Residue replacements in a minibinder against a DUF952 protein

The target was a DUF952 domain-containing protein from Alphaproteobacteria.

Target sequence: MRTIYKICDAAAWRDAERAAVYRGSADDARDGFIHFSTAPQLAGTLARHYAGKADLKLIAVDAAALGDRLRWEPSRGGELFPHLYGELPISAVTGVHDLATRPDGSHLVPELAP

Starting binder sequence: SSAEELREKLRLTEQYQQRLRHLLRRTQYRYQEKRRAFQMEGPGLPPGERRRQREEIRAARDHIEDLRERIRDLEELERELREELRRQ

This is the structural model for those sequences.
Amino acid sequence: MRTIYKICDAAAWRDAERAAVYRGSADDARDGFIHFSTAPQLAGTLARHYAGKADLKLIAVDAAALGDRLRWEPSRGGELFPHLYGELPISAVTGVHDLATRPDGSHLVPELAP
Amino acid sequence: SSAEELREKLRLTEQYQQRLRHLLRRTQYRYQEKRRAFQMEGPGLPPGERRRQREEIRAARDHIEDLRERIRDLEELERELREELRRQ
């Protein structure tokens, strides 16, 4: 069983809860898939893409619930990242966490299951 | 890593690169359509609408350059993986 994580704006997550589905960010829409991270990948994702951003949620998702639409695709260094080609149904979500920020703009990542 | 792991990663890299190339072609087509429409109709548009359309065209161009860079990185990764497989 593998848990994967999406970082998104708290407001976008509230909209997704009301709609029972999360459709991804603007960047996700342009790429045609929702970007996820594994637990070890989160620090890098936060540093590269979310530095200084507040009001974020960390969404834990059961990768097995996503089926064939979840693909593991390499980035520049050859590391595989989970990409969801389609919408994220709220029923696949296993946890929702607030990401607190430090004064320097970095994020406090909660302790995550492996 | 084993030769089996390297072959699988190479396969995944090739598949993903092909998807990005497809996305790049669609993005290039959309960019050219927006440019053509703006060249033909832009002078008659209100200033705010002209600005918005120029911003959309710029965003599409930036996405094209991002996709090209990502594809180039995957091409380099392919070369590295093939070289490593040759050493196995």

All structures and changes in binding described here were predicted, and none was measured.

The first mutant, E69T in the binder's second helix, was predicted to leave the stability of the complex about unchanged. Glu69 had formed a salt bridge with target Arg76, whereas the shorter, neutral threonine made no lasting contact. The bridge appeared dispensable, perhaps because binder Asp73 also paired with Arg76. The starting design remained the template, the best design so far on which each new mutant was built.

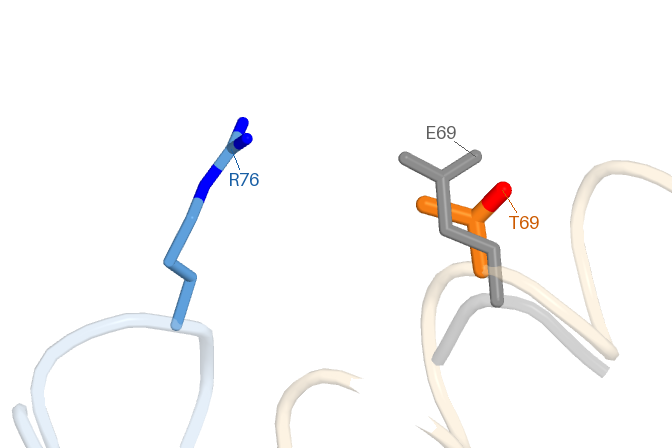
E69T beside target Arg76, with the old side chain in gray, the new one in orange and target residues in blue. In every panel, a dashed line is a polar contact in that particular model; the text counts only contacts that most of the models share.

Together, L12I and Q15E in the first helix were predicted to stabilize the complex. Leu12 had rested against target Leu80, and the β-branched isoleucine lay against target Glu73 instead. Neither glutamine nor glutamate at position 15 held a contact with the target. The altered packing may have helped, but neither replacement was tested alone, so the credit could not be assigned. Both entered the template.

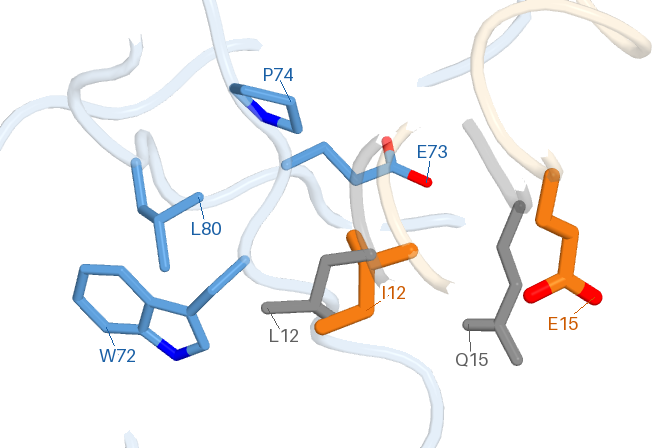
L12I and Q15E, with target Trp72, Glu73, Pro74 and Leu80.

The pair L74Y and L77F, in the second helix, was predicted to destabilize the complex greatly. Both leucines had packed against target Pro74, and Leu77 also against target Gly78. With aromatic rings in their place, the binder could not be positioned reliably. The rings may have been too bulky for this close-fitting patch, and the template kept its leucines.

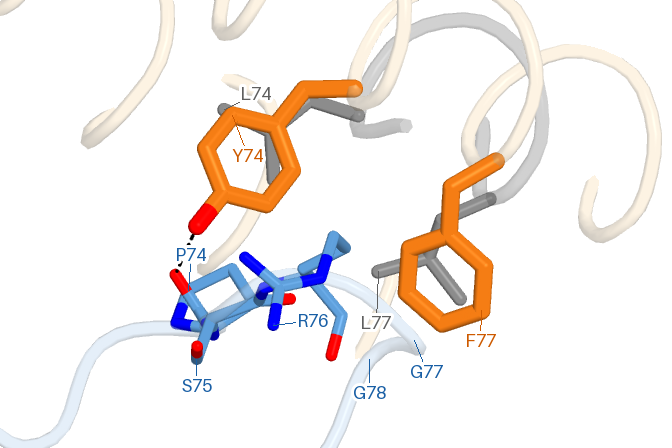
L74Y and L77F, with the target stretch from Pro74 to Gly78.

H63E brought a large predicted destabilization and was discarded. In the template, His63 of the second helix lay against target Arg30 and hydrogen-bonded to target Asp31. The mutant docked differently, with Glu63 hydrogen-bonding to target His97. A carboxylate next to Asp31 would be repelled, which may have helped make the original arrangement unfavorable.

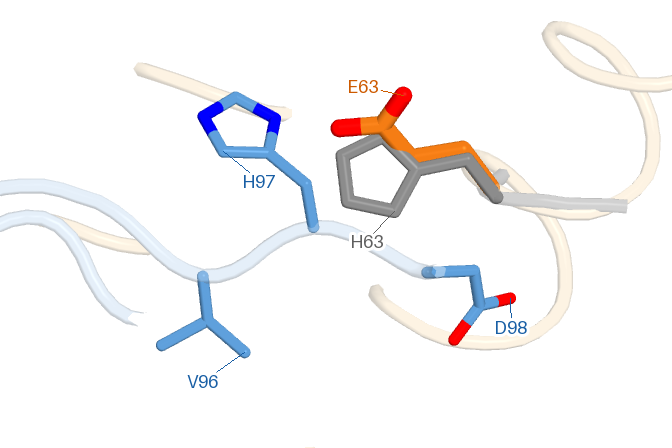
H63E, with the old binder laid onto the new pose near target Val96, His97 and Asp98.

H63L, at the same position, was also predicted to destabilize the complex severely. Leucine could not supply the histidine's hydrogen bond to target Asp31, and no dependable binding mode emerged. Since a neutral side chain failed as well as an acidic one, charge repulsion alone could not explain both. His63 probably mattered for its combination of flat shape and hydrogen bonding, and it was retained.

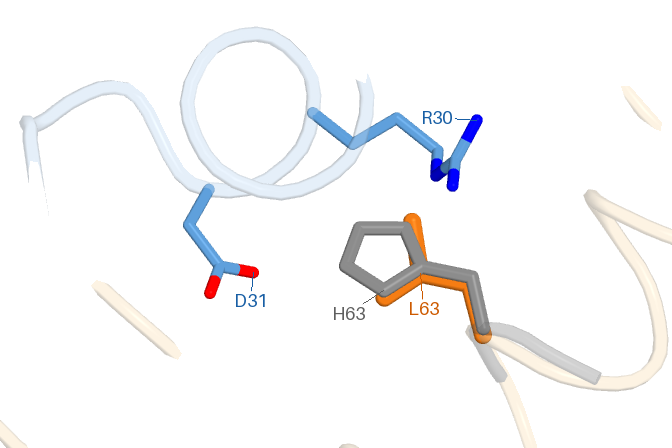
H63L laid onto the earlier design's pose, beside target Arg30 and Asp31.

With R19Y in the first helix, the complex was predicted to be much less stable. Arg19 had formed a salt bridge with target Glu73 and both hydrogen-bonded to and packed against target Tyr85, despite the nearby positive charge of target Arg71. Tyrosine packed against target Phe33 and Tyr85 and hydrogen-bonded to the backbone of target Asp31, but the binder shifted and its Ile12 left Glu73. The new aromatic contacts apparently did not repay the loss of the arginine's polar ones. The template was unchanged.

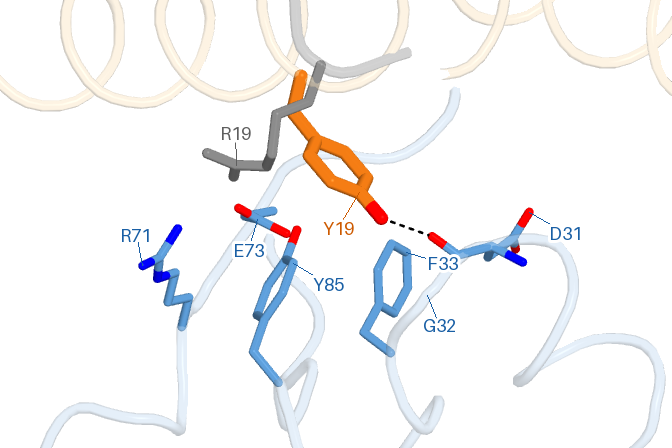
R19Y among target Asp31, Gly32, Phe33, Arg71, Glu73 and Tyr85.

Combining I12Y in the first helix with R70K in the second was predicted to destabilize the complex strongly. Ile12 had touched target Glu73 and Arg70 had formed a salt bridge with target Asp31, but the mutant's placement was too uncertain to show what succeeded them. Tyrosine added bulk, while lysine kept the charge without arginine's broad hydrogen-bonding group. Either could have been responsible, and neither was kept.

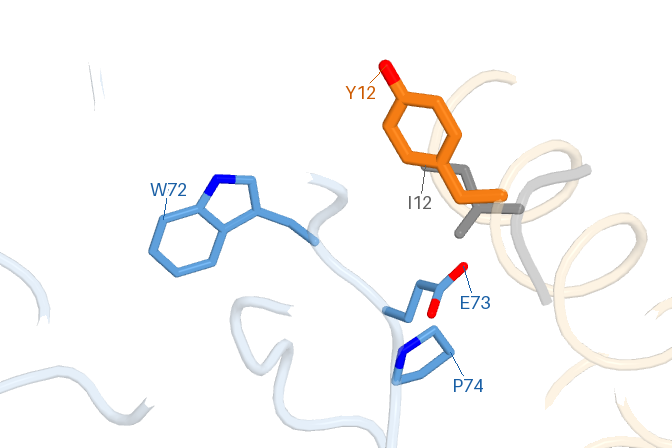
I12Y, with target Trp72, Glu73 and Pro74.

A mutant carrying K9R and L23Y, both in the first helix, was predicted to form a far less stable complex and was dropped. Lys9 had packed against target Gly78 and hydrogen-bonded to its backbone, and Leu23 had rested on target Asp31. The binder now sat differently: Arg9 hydrogen-bonded to the backbone of target Arg18 and touched target Ala19, while Tyr23 packed against and hydrogen-bonded to target His97. One or both larger side chains may have fitted the original site poorly.

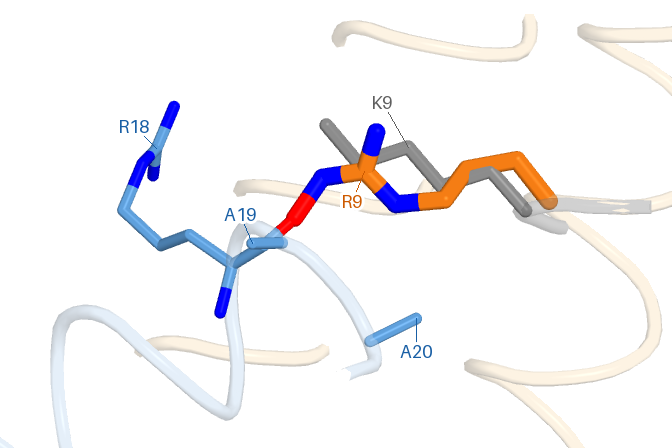
K9R, with the old binder laid onto the new pose near target Arg18, Ala19 and Ala20.

L77A alone was enough to destabilize the modelled complex greatly. Alanine no longer reached target Pro74 and Gly78, which the leucine had covered. The loss spread to the binder's first helix, where Lys9 stopped packing against Gly78 and Ile12 against target Glu73. Leu77 therefore seemed to help seat both helices, and it stayed.

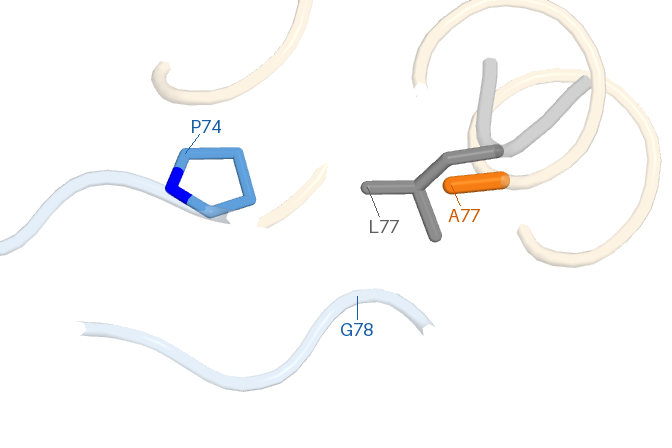
L77A, with target Pro74 and Gly78.

For L74F, the prediction was a large destabilization. Leu74 had lain against target Pro74, and with phenylalanine there the binder found no trustworthy position. This suggested that one aromatic ring at position 74 could upset the fit even with Leu77 intact. The replacement was not adopted.

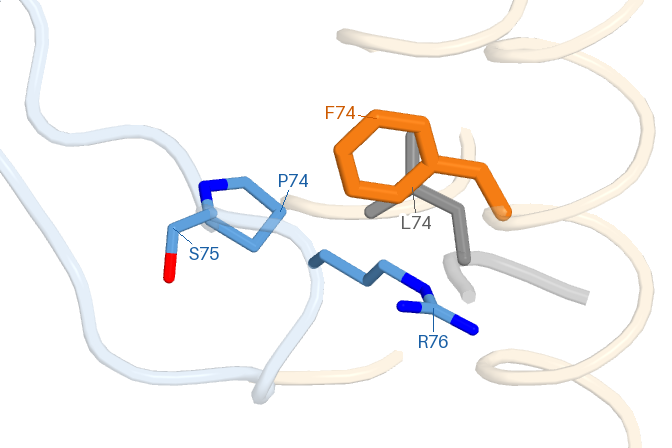
L74F, with target Pro74, Ser75 and Arg76.

L23V and L67I, one in each helix, were predicted to destabilize the complex sharply. Leu23 had packed against target Asp31, but the shorter valine only grazed that residue and target Arg30. Leu67 had brushed Asp31, and isoleucine lost even that. Reduced packing was a plausible cause, as was the lower helix propensity of β-branched residues, though the two replacements were not separated. The template kept both leucines.

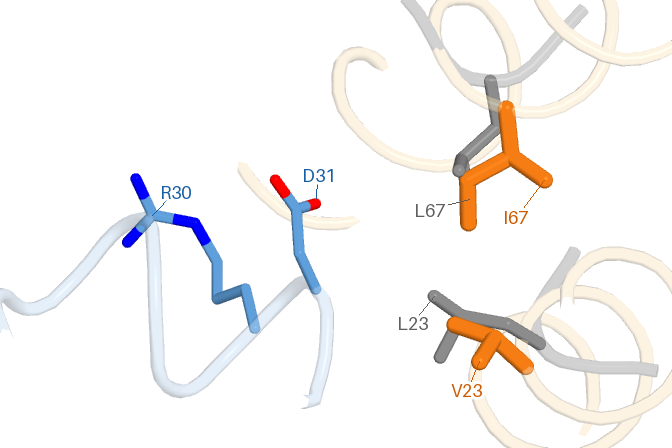
L23V and L67I, with target Arg30 and Asp31.

K9L was predicted to stabilize the complex. It exchanged the lysine's packing and backbone hydrogen bond at target Gly78 for a glancing contact with target Leu80, and binder Ile12 lost its contact with target Glu73. These contacts did not explain the gain, although leucine's preference for helices may have contributed. This mutant became the template, now carrying K9L, L12I and Q15E.

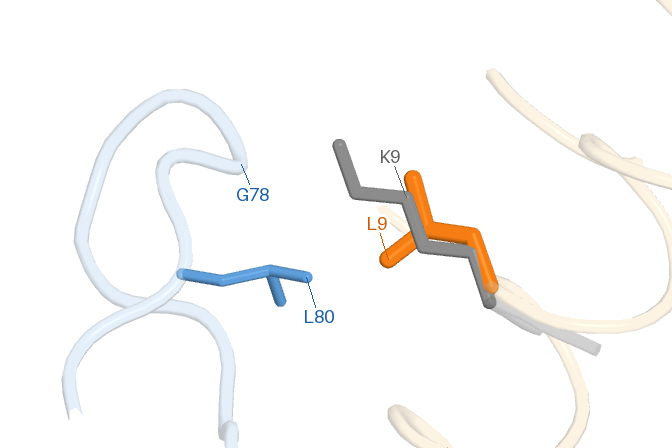
K9L, with target Gly78 and Leu80.

Y29A with E33R, further along the first helix, made little difference to predicted stability. Neither position engaged the target before or after. A salt bridge appeared between binder Glu15 and target Arg71 without evident benefit, and the template stood.

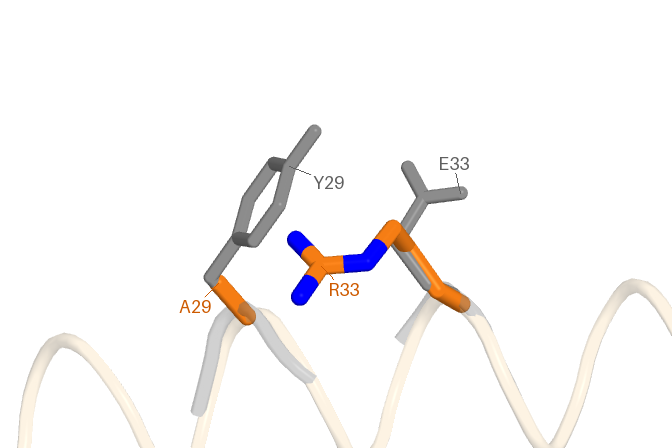
Y29A and E33R, with no target residue near enough to draw.

The replacement R70Q was predicted to destabilize the complex. Arg70's salt bridge with target Asp31 disappeared, and the neutral glutamine made no persistent contact. Elsewhere, binder Arg19 gained a hydrogen bond to the backbone of target Gly32, and two like-charge pairings were relieved: Arg19 with target Arg71, and binder Asp66 with Asp31. The salt bridge seemed to be worth more than these compensations, so Arg70 stayed.

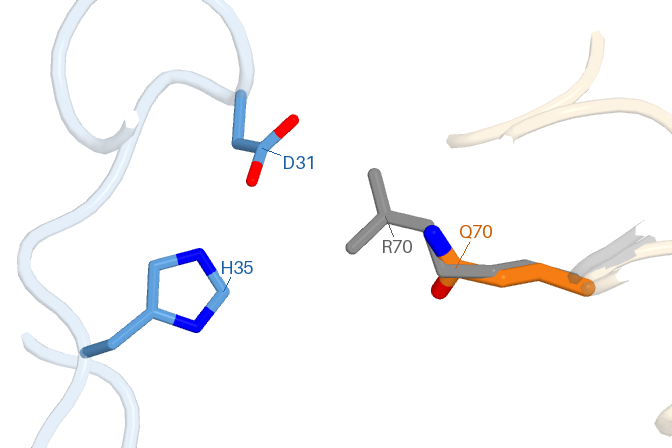
R70Q, with target Asp31 and His35.

K34A in the first helix and I57V in the second were together predicted neither to stabilize nor to destabilize the complex appreciably, and were not carried forward. Old and new side chains alike lacked lasting target contacts. The bridge from binder Glu69 to target Arg76 was lost, again with little apparent cost.

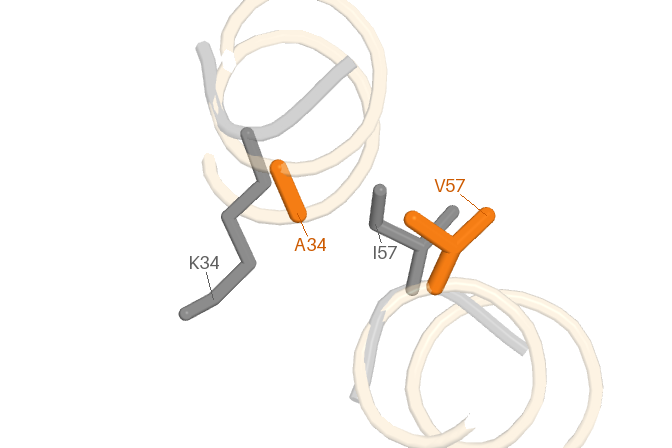
K34A and I57V, with no target residue within drawing range.

L74F, repeated on the template that now contained Leu9, was again predicted to destabilize the complex greatly. This time the contacts could be read: phenylalanine touched target Pro74, Ser75 and Arg76, where leucine had touched only Pro74. However, binder Leu77 came off Pro74 and binder His63 lost its hydrogen bond to target Asp31. The ring seemed to win its contacts at the expense of more useful ones, and Leu74 was kept.

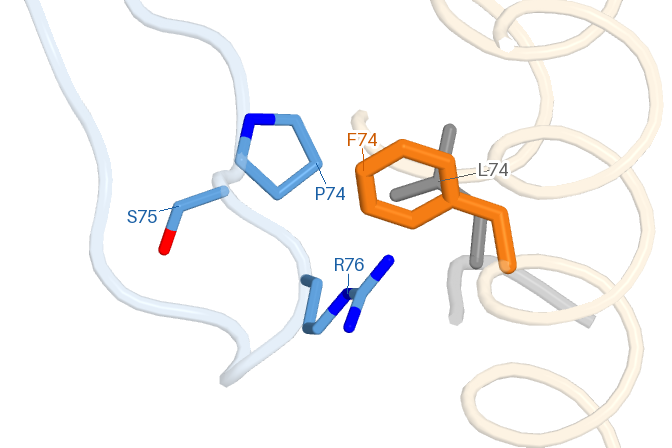
L74F beside target Pro74, Ser75 and Arg76.

Predicted stability stayed about level with R35K and M40N. These first-helix positions had no regular contact with the target in either form, and the template was left alone.

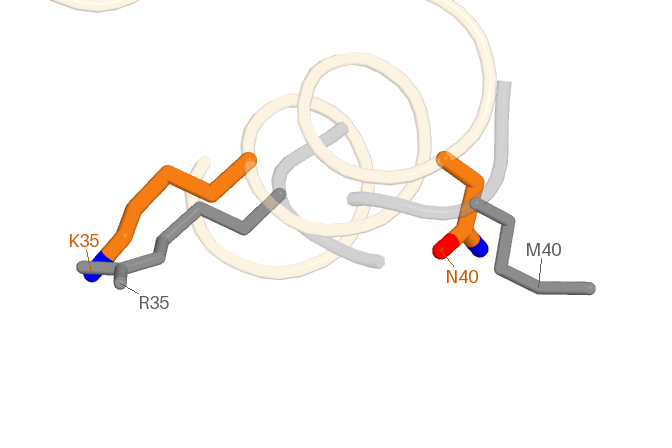
R35K and M40N, with no target residue close enough to show.

T27S had essentially no predicted effect on the complex. It removed a methyl group from a first-helix position where neither threonine nor serine held on to the target. Thr27 remained in the template.

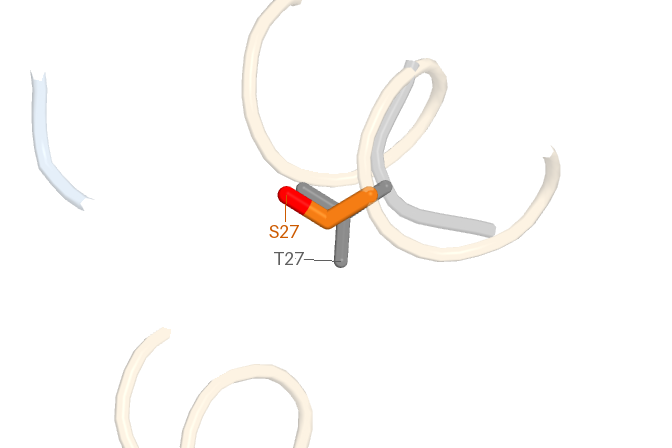
T27S, with no target residue near enough to appear.

F38Y in the first helix and L45A in the connecting loop left the modelled complex about as stable as before. Neither the original residues nor their replacements made sustained target contacts, and the pair was not retained.

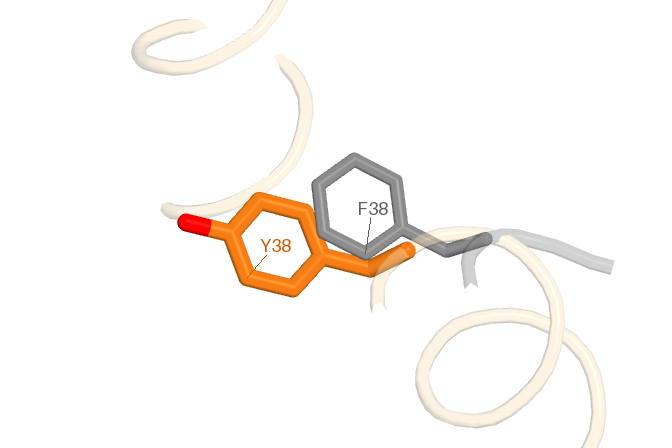
F38Y, with no target residue close enough to draw.

The best design overall carried K9L, L12I and Q15E, and was predicted to form a much more stable complex than the starting binder, with a confidently modelled interface.

Final binder sequence: SSAEELRELLRITEEYQQRLRHLLRRTQYRYQEKRRAFQMEGPGLPPGERRRQREEIRAARDHIEDLRERIRDLEELERELREELRRQ

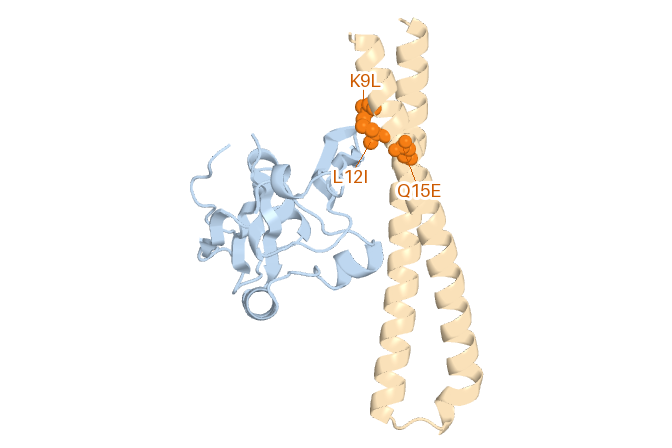
The whole final complex, with the target in pale blue, the binder in pale orange and side chains that differ from the start as orange spheres.

The predictions favored a binder that held two patches of the target. Around target Pro74, binder Thr13, Tyr16, Leu74 and Leu77 supplied the packing, with Tyr16 also reaching target Phe33, Glu73 and His83. Leucine was preferred to phenylalanine at 74 and to alanine at 77, pointing to medium-sized aliphatic side chains. Around target Arg30 and Asp31, the favored binder residues were histidine at 63 for packing and a hydrogen bond, arginine at 70 for a salt bridge, and probably leucine at 23, which was only changed in pairs. Binder Arg19 was preferred to tyrosine and still lay against target Tyr85 in the final model, although its earlier salt bridge and hydrogen bond were no longer evident. Binder Asp73 and Glu69 paired with target Arg76, but Glu69 appeared expendable. Thr13, Tyr16 and Asp73 were never replaced, so their importance rested on contacts alone.

The predicted gains came early in the binder's first helix, from leucine at 9 and from isoleucine at 12 together with glutamate at 15. Mutants that changed only positions out of contact with the target made little difference. The predictions argued against aromatic bulk at 19 or 74, shrinking Leu77, exchanging His63 for an acidic or aliphatic residue, and neutralizing Arg70. New contacts did not compensate when they came with a displaced binder or the loss of its existing hold on the two patches.